The surface this nanobody covers lies on a bacterial aminoacyl-tRNA synthetase. It is built from helices and their neighbouring loops, and offers several leucines and a tyrosine among glutamates, histidines and basic side chains.

Here is the target: MRMSDEEYFRSCVSKERHLAQLLGHHNVEEFCESAGSLWENATVLPKWTRDWQACGPLLAEYELNIAYQHLPDDPHGKAIHIGTTIVHISDHPSKERALMFAIVKAAITLLEHSRHGKH

And here is the starting nanobody: QVQLQESGGGLVQAGGSLRLSCAASGRTSRIHEMGWYRQAPGKERELVATIRRSGGTNYADSVRGRFTIARDNAKNTVYLQMNSLNPEDTAVYYCNAERLNIDKFSFDDYWGQGTQVTVSS

Modelled complex:
């Protein structure tokens, strides 16, 4: 069963907050809950799951390898694999949104493996 | 796979300045972050400052505003400018490089031998 649109939106903002923390942003606050805008003090943070211009650079920085897999007996169908991250395309509003979510989720997983426990 | 050579440590009076350098050699192409850590006698090693390949920096609260990290990508070298030094900054300073390990989906850490910084009162 798919998430509601509101649940999906909130999961995206939650992933963005988590990534922001791993990247070392402090005092992250949300303004305008319907827009899901995260701010570090007076500076708006990128919407990594929603804006390709924000998301795409993560691929280059972490040299992420993207694979698409057809899962013939899986009712969810096609999946995106990045490292240990698996995202089912049918769980997202579009293939593009699924890809951005997968990139952000993979970046989070990778950064959590940092030896130094980056902020 | 990566070798780190620190230089620039020494003895300085309180209020003074020092500039540390760390040159990386070997398989440097996937180094995504370099930085400085320090360890005073009887204490755990602590973060001082880091700089990403993209230029993003992070500083420990205790050095923010006094220390500046910079990277020369052409020379694979990072610098730590330390101003307004006080005796609490006395420690061995270690250079660190984190290198992306695609096969393990993780990072490998490389450390220098350390350089002593001593700030006299």
């Amino acid at each position: 069963m798919r998430m509601s649109d509101e649940e999906y939106f909130r999961s995206c903002v939650s992933k963005e907050r988590h990534l922001a923390q791993l990247l070392g942003h402090h005092n992250v606050e949300e303004f305008c809950e319907s827009a899901g805008s995260l701010w570090e003090n007076a500076t708006v943070l990128p919407k990594w799951t929603r804006d390709w211009q924000a998301c795409g650079p993560l691929l280059a920085e972490y040299e992420l390898n993207i694979a698409y897999q057809h899962l013939p007996d899986d009712p969810h169908g096609k999946a995106i694999h990045i490292g240990t991250t698996i995202v089912h395309i049918s769980d997202h509003p579009s293939k593009e949104r699924a890809l951005m979510f997968a990139i952000v989720k993979a970046a989070i997983t990778l950064l959590e493996h940092s030896r130094h426990g980056k902020h | 796979q990566v070798q780190l050579q620190e230089s620039g440590g020494g003895l300085v009076q309180a209020g003074g300045s020092l500039r540390l350098s760390c040159a990386a050699s070997g398989r440097t192409s996937r180094i995504h972050e370099m930085g400085w850590y320090r360890q005073a006698p009887g204490k755990e090693r602590e973060l001082v400052a880091t700089i990403r390949r993209s230029g993003g920096t992070n500083y420990a609260d205790s050095v923010r505003g006094r220390f500046t990290i910079a990277r020369d990508n052409a020379k694979n070298t990072v610098y730590l400018q330390m101003n307004s030094l006080n005796p609490e900054d006395t420690a061995v300073y270690y250079c660190n490089a984190e290198r992306l390990n695609i096969d393990k989906f993780s990072f490998d850490d490389y450390w220098g031998q350390g350089t002593q910084v001593t700030v006299s009162s």

Numbering runs sequentially along each chain, without an antibody scheme. Every structure and binding outcome here is computed, and none has been checked by experiment. Each candidate makes its swaps in the binder, working from the running best, initially the starting design.

We begin with phenylalanine 105 to leucine, which is predicted to bind worse. In CDR3, Phe105 rests against the target's Leu64, Gly83, Ala106, Thr109 and Leu110, while its backbone hydrogen-bonds to target His113. Leucine is still hydrophobic, but probably covers less of this broad patch. The candidate cannot be placed reliably on the target, so its new contacts are unknown.

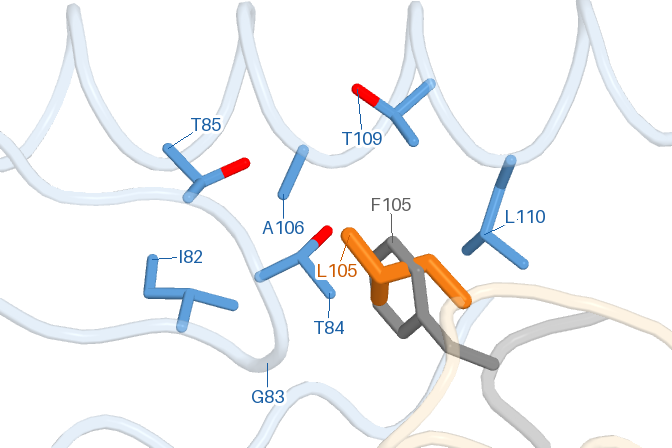
Phenylalanine 105 to leucine, with the old side chain gray, the new one orange, and target residues including Gly83, Ala106 and Leu110 blue. Throughout, dashed lines are the polar contacts of just the one model drawn; the discussion ignores those that don't recur across predictions.

Next come arginine 30 to asparagine, histidine 32 to valine and glutamate 98 to aspartate, for a large predicted loss. In CDR1, Arg30 forms a salt bridge with target Glu63 and His32 grazes target Glu61; in CDR3, Glu98 hydrogen-bonds to target Ser114. Asparagine lacks the charge and aspartate has less reach, so both polar links may suffer, though no dependable complex emerges to show it.

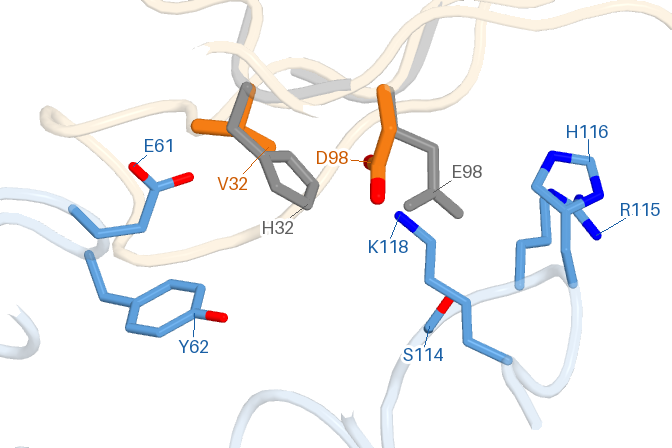
Glutamate 98 to aspartate and histidine 32 to valine, overlaid on the earlier pose near target Glu61 and Ser114.

Asparagine 58 to aspartate, leucine 100 to arginine and phenylalanine 107 to arginine make a candidate predicted to bind far worse. The binder's Asn58 only brushes target His26, but its Leu100 and Phe107 both lie against target Tyr62 and Leu110. Burying arginines on that oily surface would strip water from their charges, a plausible reason why no clear pose forms.

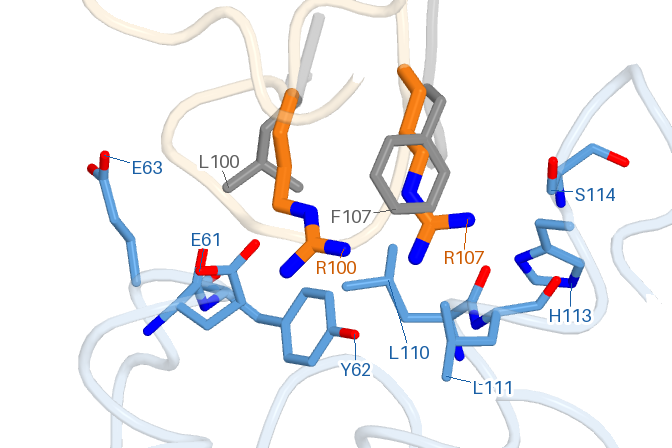
Phenylalanine 107 and leucine 100 to arginine, laid onto the earlier pose beside target Tyr62, Leu110 and Leu111.

Now take histidine 32 to leucine, arginine 52 to tryptophan and leucine 100 to valine. The predicted loss is large, and the placement uncertain. Arg52, in CDR2, hydrogen-bonds to the backbone of target Leu23, and that bond may go. Valine at binder position 100 may also fall short of target Tyr62 and Leu110. We cannot separate the effects.

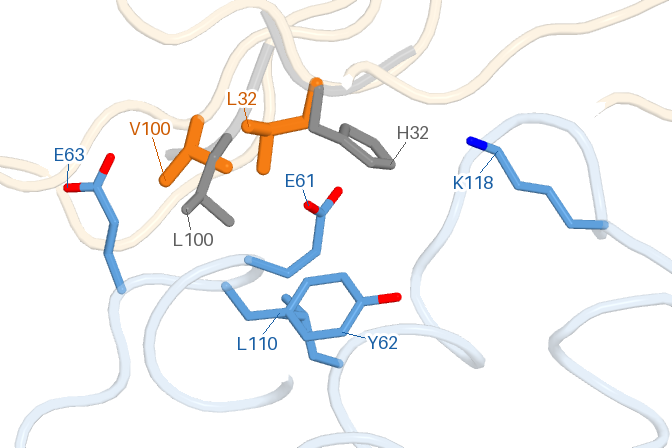
Leucine 100 to valine and histidine 32 to leucine, overlaid on the earlier pose near target Glu61, Tyr62 and Leu110.

Histidine 32 to tyrosine, alone, gives a predicted loss. The binder's His32 makes only glancing contact with target Glu61, and the tyrosine version has no trustworthy pose. The larger ring may be awkward here, but the contacts do not explain the result.

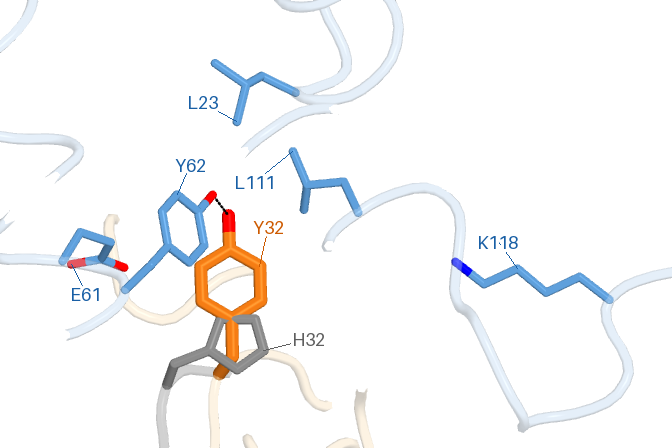
Histidine 32 to tyrosine, near target Leu23, Glu61 and Tyr62.

With serine 54 to threonine and leucine 100 to arginine, the nanobody is predicted to bind far worse. Ser54, in CDR2, has no lasting contact, so suspicion falls on position 100. There a long, charged side chain replaces one that fits against target Tyr62, Glu63 and Leu110. Even with that glutamate nearby as a possible partner, no convincing complex appears.

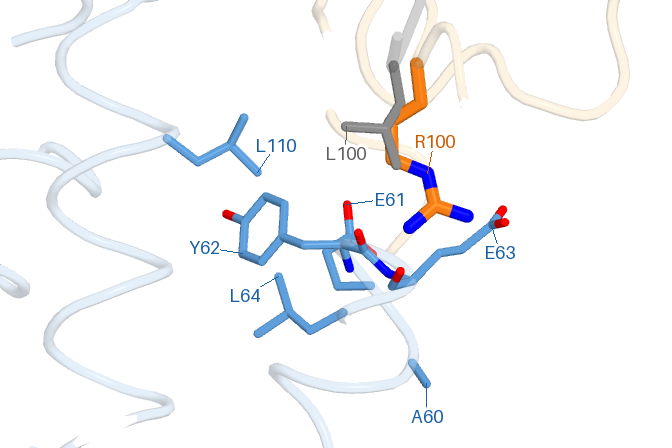
Leucine 100 to arginine, laid onto the earlier pose among target Tyr62, Glu63 and Leu110.

Arginine 30 to asparagine, leucine 100 to isoleucine and phenylalanine 105 to proline bring a large predicted loss. The binder gives up both the charge that pairs with target Glu63 and the ring that covers the patch around target Ala106. Proline also constrains the backbone, and isoleucine branches closer to it than leucine does, so CDR3 may change shape. The pose is unresolved.

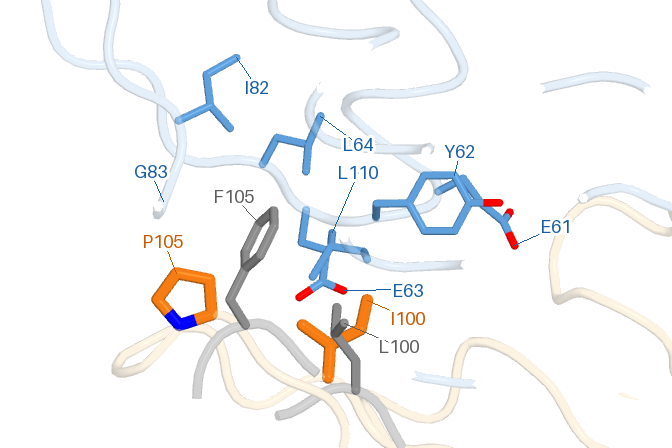
Phenylalanine 105 to proline and leucine 100 to isoleucine, near target Tyr62, Leu64, Gly83 and Leu110.

Glutamate 33 to lysine, isoleucine 102 to valine and phenylalanine 107 to leucine bring a predicted gain. In the binder, Leu107 keeps target Leu110, Leu111 and Ser114 but no longer reaches Tyr62, and Val102 loses isoleucine's contact with target Glu63. Lys33, replacing a glutamate with no regular partner, sits near the like charge of target Lys118.

None of that looks helpful, but the pose shifts. Binder His32 now leans on target Tyr62, and binder Arg52 forms a salt bridge with target Glu61. Meanwhile binder Leu100 leaves target Leu110, and binder Asp109 loses its bridge to target Arg115. The rearrangement may account for the gain, though no single swap can claim it. All three enter the running best.

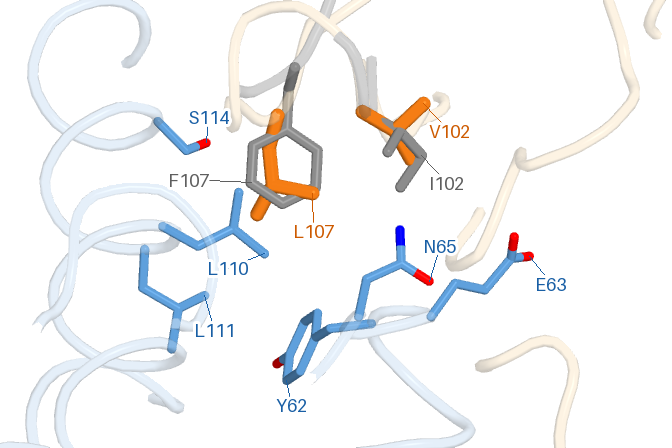
Phenylalanine 107 to leucine and isoleucine 102 to valine, near target Tyr62, Glu63, Leu110 and Leu111.

On this new background, leucine 100 to aspartate is predicted to bind far worse. The binder's Leu100 still lies against target Tyr62 and Glu63. Aspartate removes hydrophobic surface and would put a negative charge beside the glutamate. Both probably matter, although there is no reliable structure to inspect.

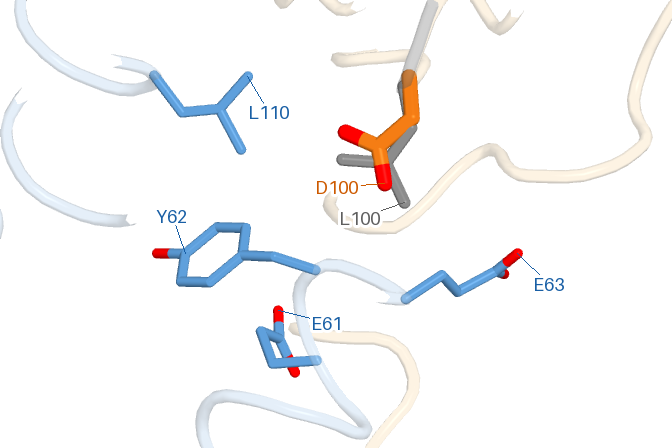
Leucine 100 to aspartate, overlaid on the earlier pose beside target Glu61, Tyr62 and Glu63.

Pair phenylalanine 105 to aspartate with aspartate 109 to alanine, and we get a large predicted loss with no settled pose. The first swap offers a charge to the largely nonpolar patch around target Leu64, Ala106 and Leu110. The second removes the salt bridge that binder Asp109 makes with target Lys118 in the running best. Either could be costly.

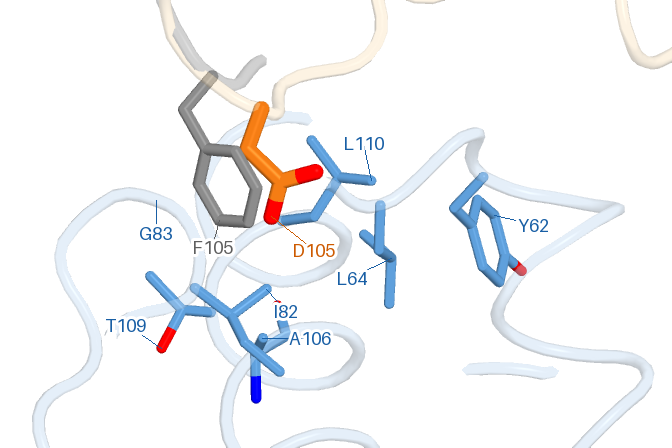
Phenylalanine 105 to aspartate, laid onto the earlier pose near target Leu64, Ala106 and Leu110.

The next candidate carries arginine 30 to lysine and glutamate 98 to tyrosine, and is predicted to bind far worse. Both original residues form salt bridges, Arg30 with target Glu63 and Glu98 now with target Lys118. Lysine keeps the charge but changes its reach and geometry, while tyrosine trades charge for bulk. With the placement in doubt, we cannot say which matters more.

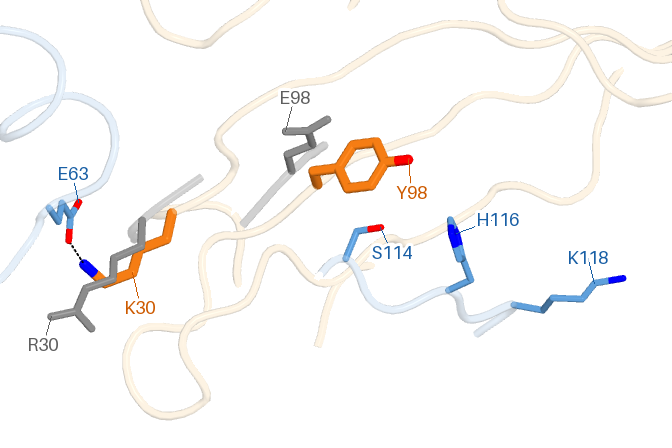
Glutamate 98 to tyrosine and arginine 30 to lysine, near target Glu63, Ser114 and Lys118.

For arginine 52 to tryptophan, threonine 57 to isoleucine and aspartate 108 to asparagine, the result is a large predicted loss. Neither Thr57 nor Asp108 of the binder touches the target consistently, whereas its Arg52 pairs with target Glu61. Losing that salt bridge with nothing to compensate is a reasonable guess, as the candidate finds no firm position.

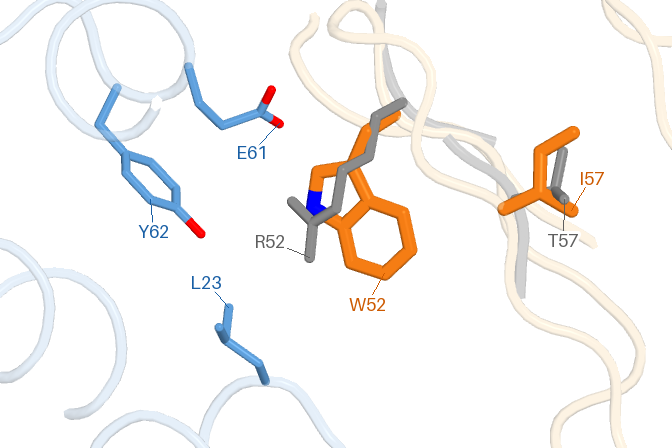
Arginine 52 to tryptophan and threonine 57 to isoleucine, overlaid on the earlier pose near target Leu23, Glu61 and Tyr62.

Serine 54 to proline, serine 106 to glycine and leucine 107 to proline together give a predicted loss. Binder Ser54 skims target Glu61, binder Ser106 rests on target His113, and binder Leu107 meets Leu110, Leu111 and Ser114 on the same target helix. Glycine loosens a backbone and proline restricts it, so the uncertain pose may reflect altered loops as well as lost packing.

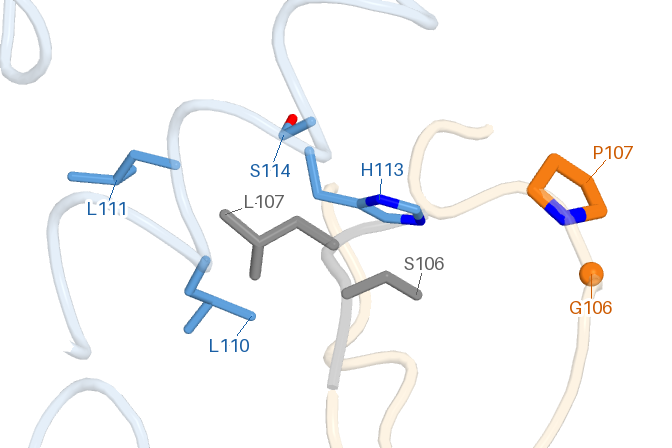
Leucine 107 to proline and serine 106 to glycine, laid onto the earlier pose by target Leu110, Leu111 and His113.

With serine 54 to phenylalanine, leucine 100 to phenylalanine and leucine 107 to valine, the design is predicted to bind far worse. No clear complex forms, although every incoming side chain is hydrophobic. A ring at binder position 100 may crowd target Tyr62 and Glu63, while valine at 107 may be too short for the target's leucines. Shape seems to count as well as oiliness.

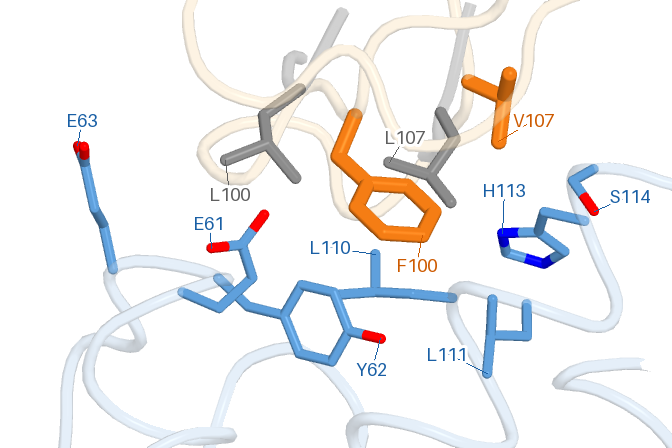
Leucine 107 to valine and leucine 100 to phenylalanine, near target Tyr62, Glu63, Leu110 and Leu111.

Arginine 52 to tryptophan, by itself, produces a large predicted loss. Here the effect belongs to one swap. A neutral indole ring cannot replace the salt bridge from binder Arg52 to target Glu61, and on this background no dependable alternative arrangement appears.

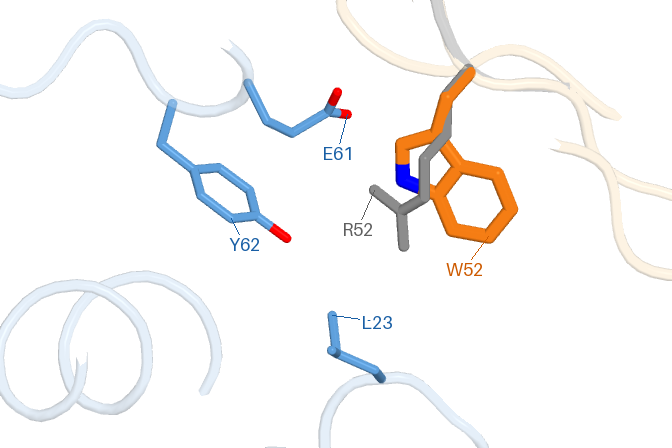
Arginine 52 to tryptophan, overlaid on the earlier pose near target Leu23, Glu61 and Tyr62.

Arginine 52 to tryptophan, with leucine 107 to phenylalanine, produces a large predicted gain. Binder Phe107 keeps leucine's partners and reaches target Tyr62 again. The pose shifts, and binder Trp52 lies across target Leu22, Leu23 and Gly24, hydrogen-bonding to the Leu22 backbone. Binder Arg53 takes over the salt bridge with target Glu61, and binder Lys33 hydrogen-bonds to target Ser114. In exchange, binder His32 loses a hydrogen bond to target Glu61, and binder Phe105 leaves target Leu64.

Only position 107 separates this candidate from the previous one, so with Trp52 present, phenylalanine makes the difference. Its ring plausibly seats the binder where tryptophan can find its own surface. Both swaps carry forward into the running best.

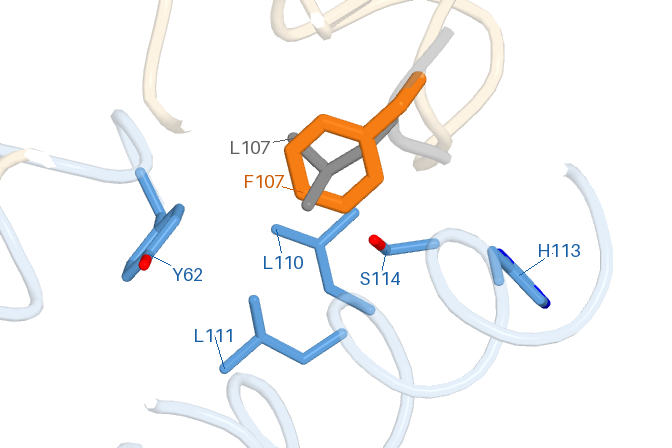
Leucine 107 to phenylalanine, among target Tyr62, Leu110, Leu111 and Ser114.

Threonine 57 to tryptophan is predicted to bind better. This CDR2 position keeps its backbone hydrogen bond to target His26, and now also packs against that histidine and bonds backbone to backbone with target Gly24. Binder Asn58 gives up its contact with His26, while binder His32 gains a hydrogen bond to target Tyr62. The broad ring probably steadies CDR2 against the target loop, and the swap joins the running best.

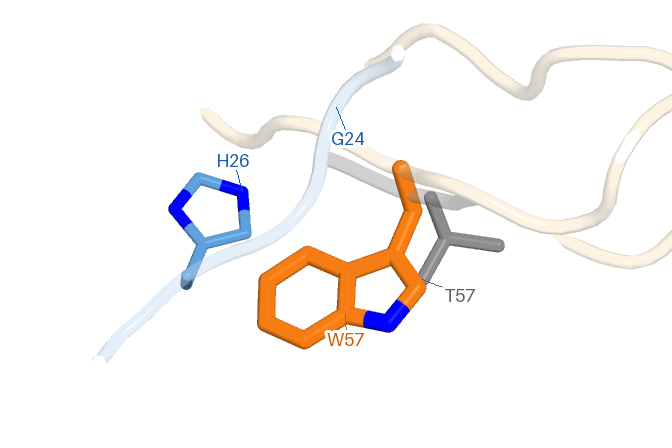
Threonine 57 to tryptophan, beside target Gly24 and His26.

Then come arginine 30 to tyrosine, glycine 56 to tyrosine and phenylalanine 107 to leucine, for a large predicted loss. The binder loses the charge that pairs with target Glu63, and adds bulk where Gly56 just grazes target Leu23, Gly24 and His25. It also returns to leucine at 107 alongside Trp52, a pairing disfavored earlier. Any of these could explain why no reliable pose remains.

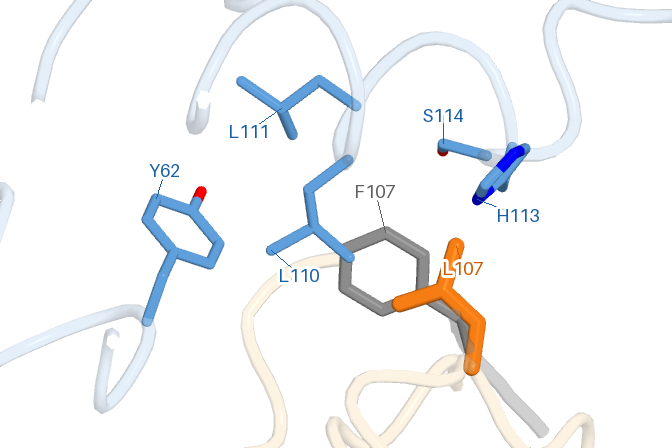
Phenylalanine 107 to leucine, laid onto the earlier pose near target Tyr62, Leu110 and Leu111.

The overall best is therefore the candidate that adds Trp57, and it is predicted to bind far better than the start, with a confidently modelled interface. Its net swaps are glutamate 33 to lysine, arginine 52 to tryptophan, threonine 57 to tryptophan and isoleucine 102 to valine.

Here is its sequence: QVQLQESGGGLVQAGGSLRLSCAASGRTSRIHKMGWYRQAPGKERELVATIWRSGGWNYADSVRGRFTIARDNAKNTVYLQMNSLNPEDTAVYYCNAERLNVDKFSFDDYWGQGTQVTVSS

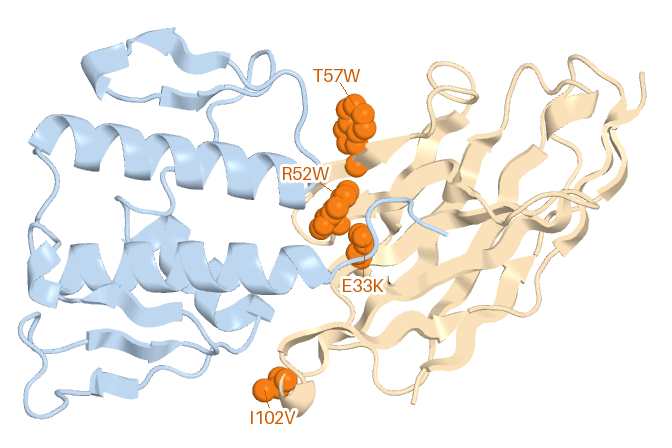
The whole final complex, with the target pale blue, the binder pale orange and side chains that differ from the start as orange spheres.

So what does this target want from a binder? The predictions favor a closely fitted hydrophobic centre in CDR3: leucine at 100 against target Tyr62, Glu63 and Leu110, phenylalanine at 105 on the patch around target Ala106, and phenylalanine at 107 spanning target Tyr62 and the helix leucines. In CDR2 they favor tryptophan at 57 against target His26, and tryptophan at 52 over target Leu22 to Gly24, provided the binder's Phe107 and Leu100 are in place.

Around that centre, the favored design has arginines at 30 and 53 facing target Glu63 and Glu61, its His32 bonding to target Tyr62, and its Lys33 and Glu98 bonding to target Ser114. The predictions argue against charges at binder positions 100, 105 and 107, prolines in the contacting stretch of CDR3, and removing salt bridges without replacement, though much of that evidence comes from combined swaps. They also favor choosing positions 52 and 107 together, because the same tryptophan accompanies a large predicted loss or a large predicted gain depending on its partner.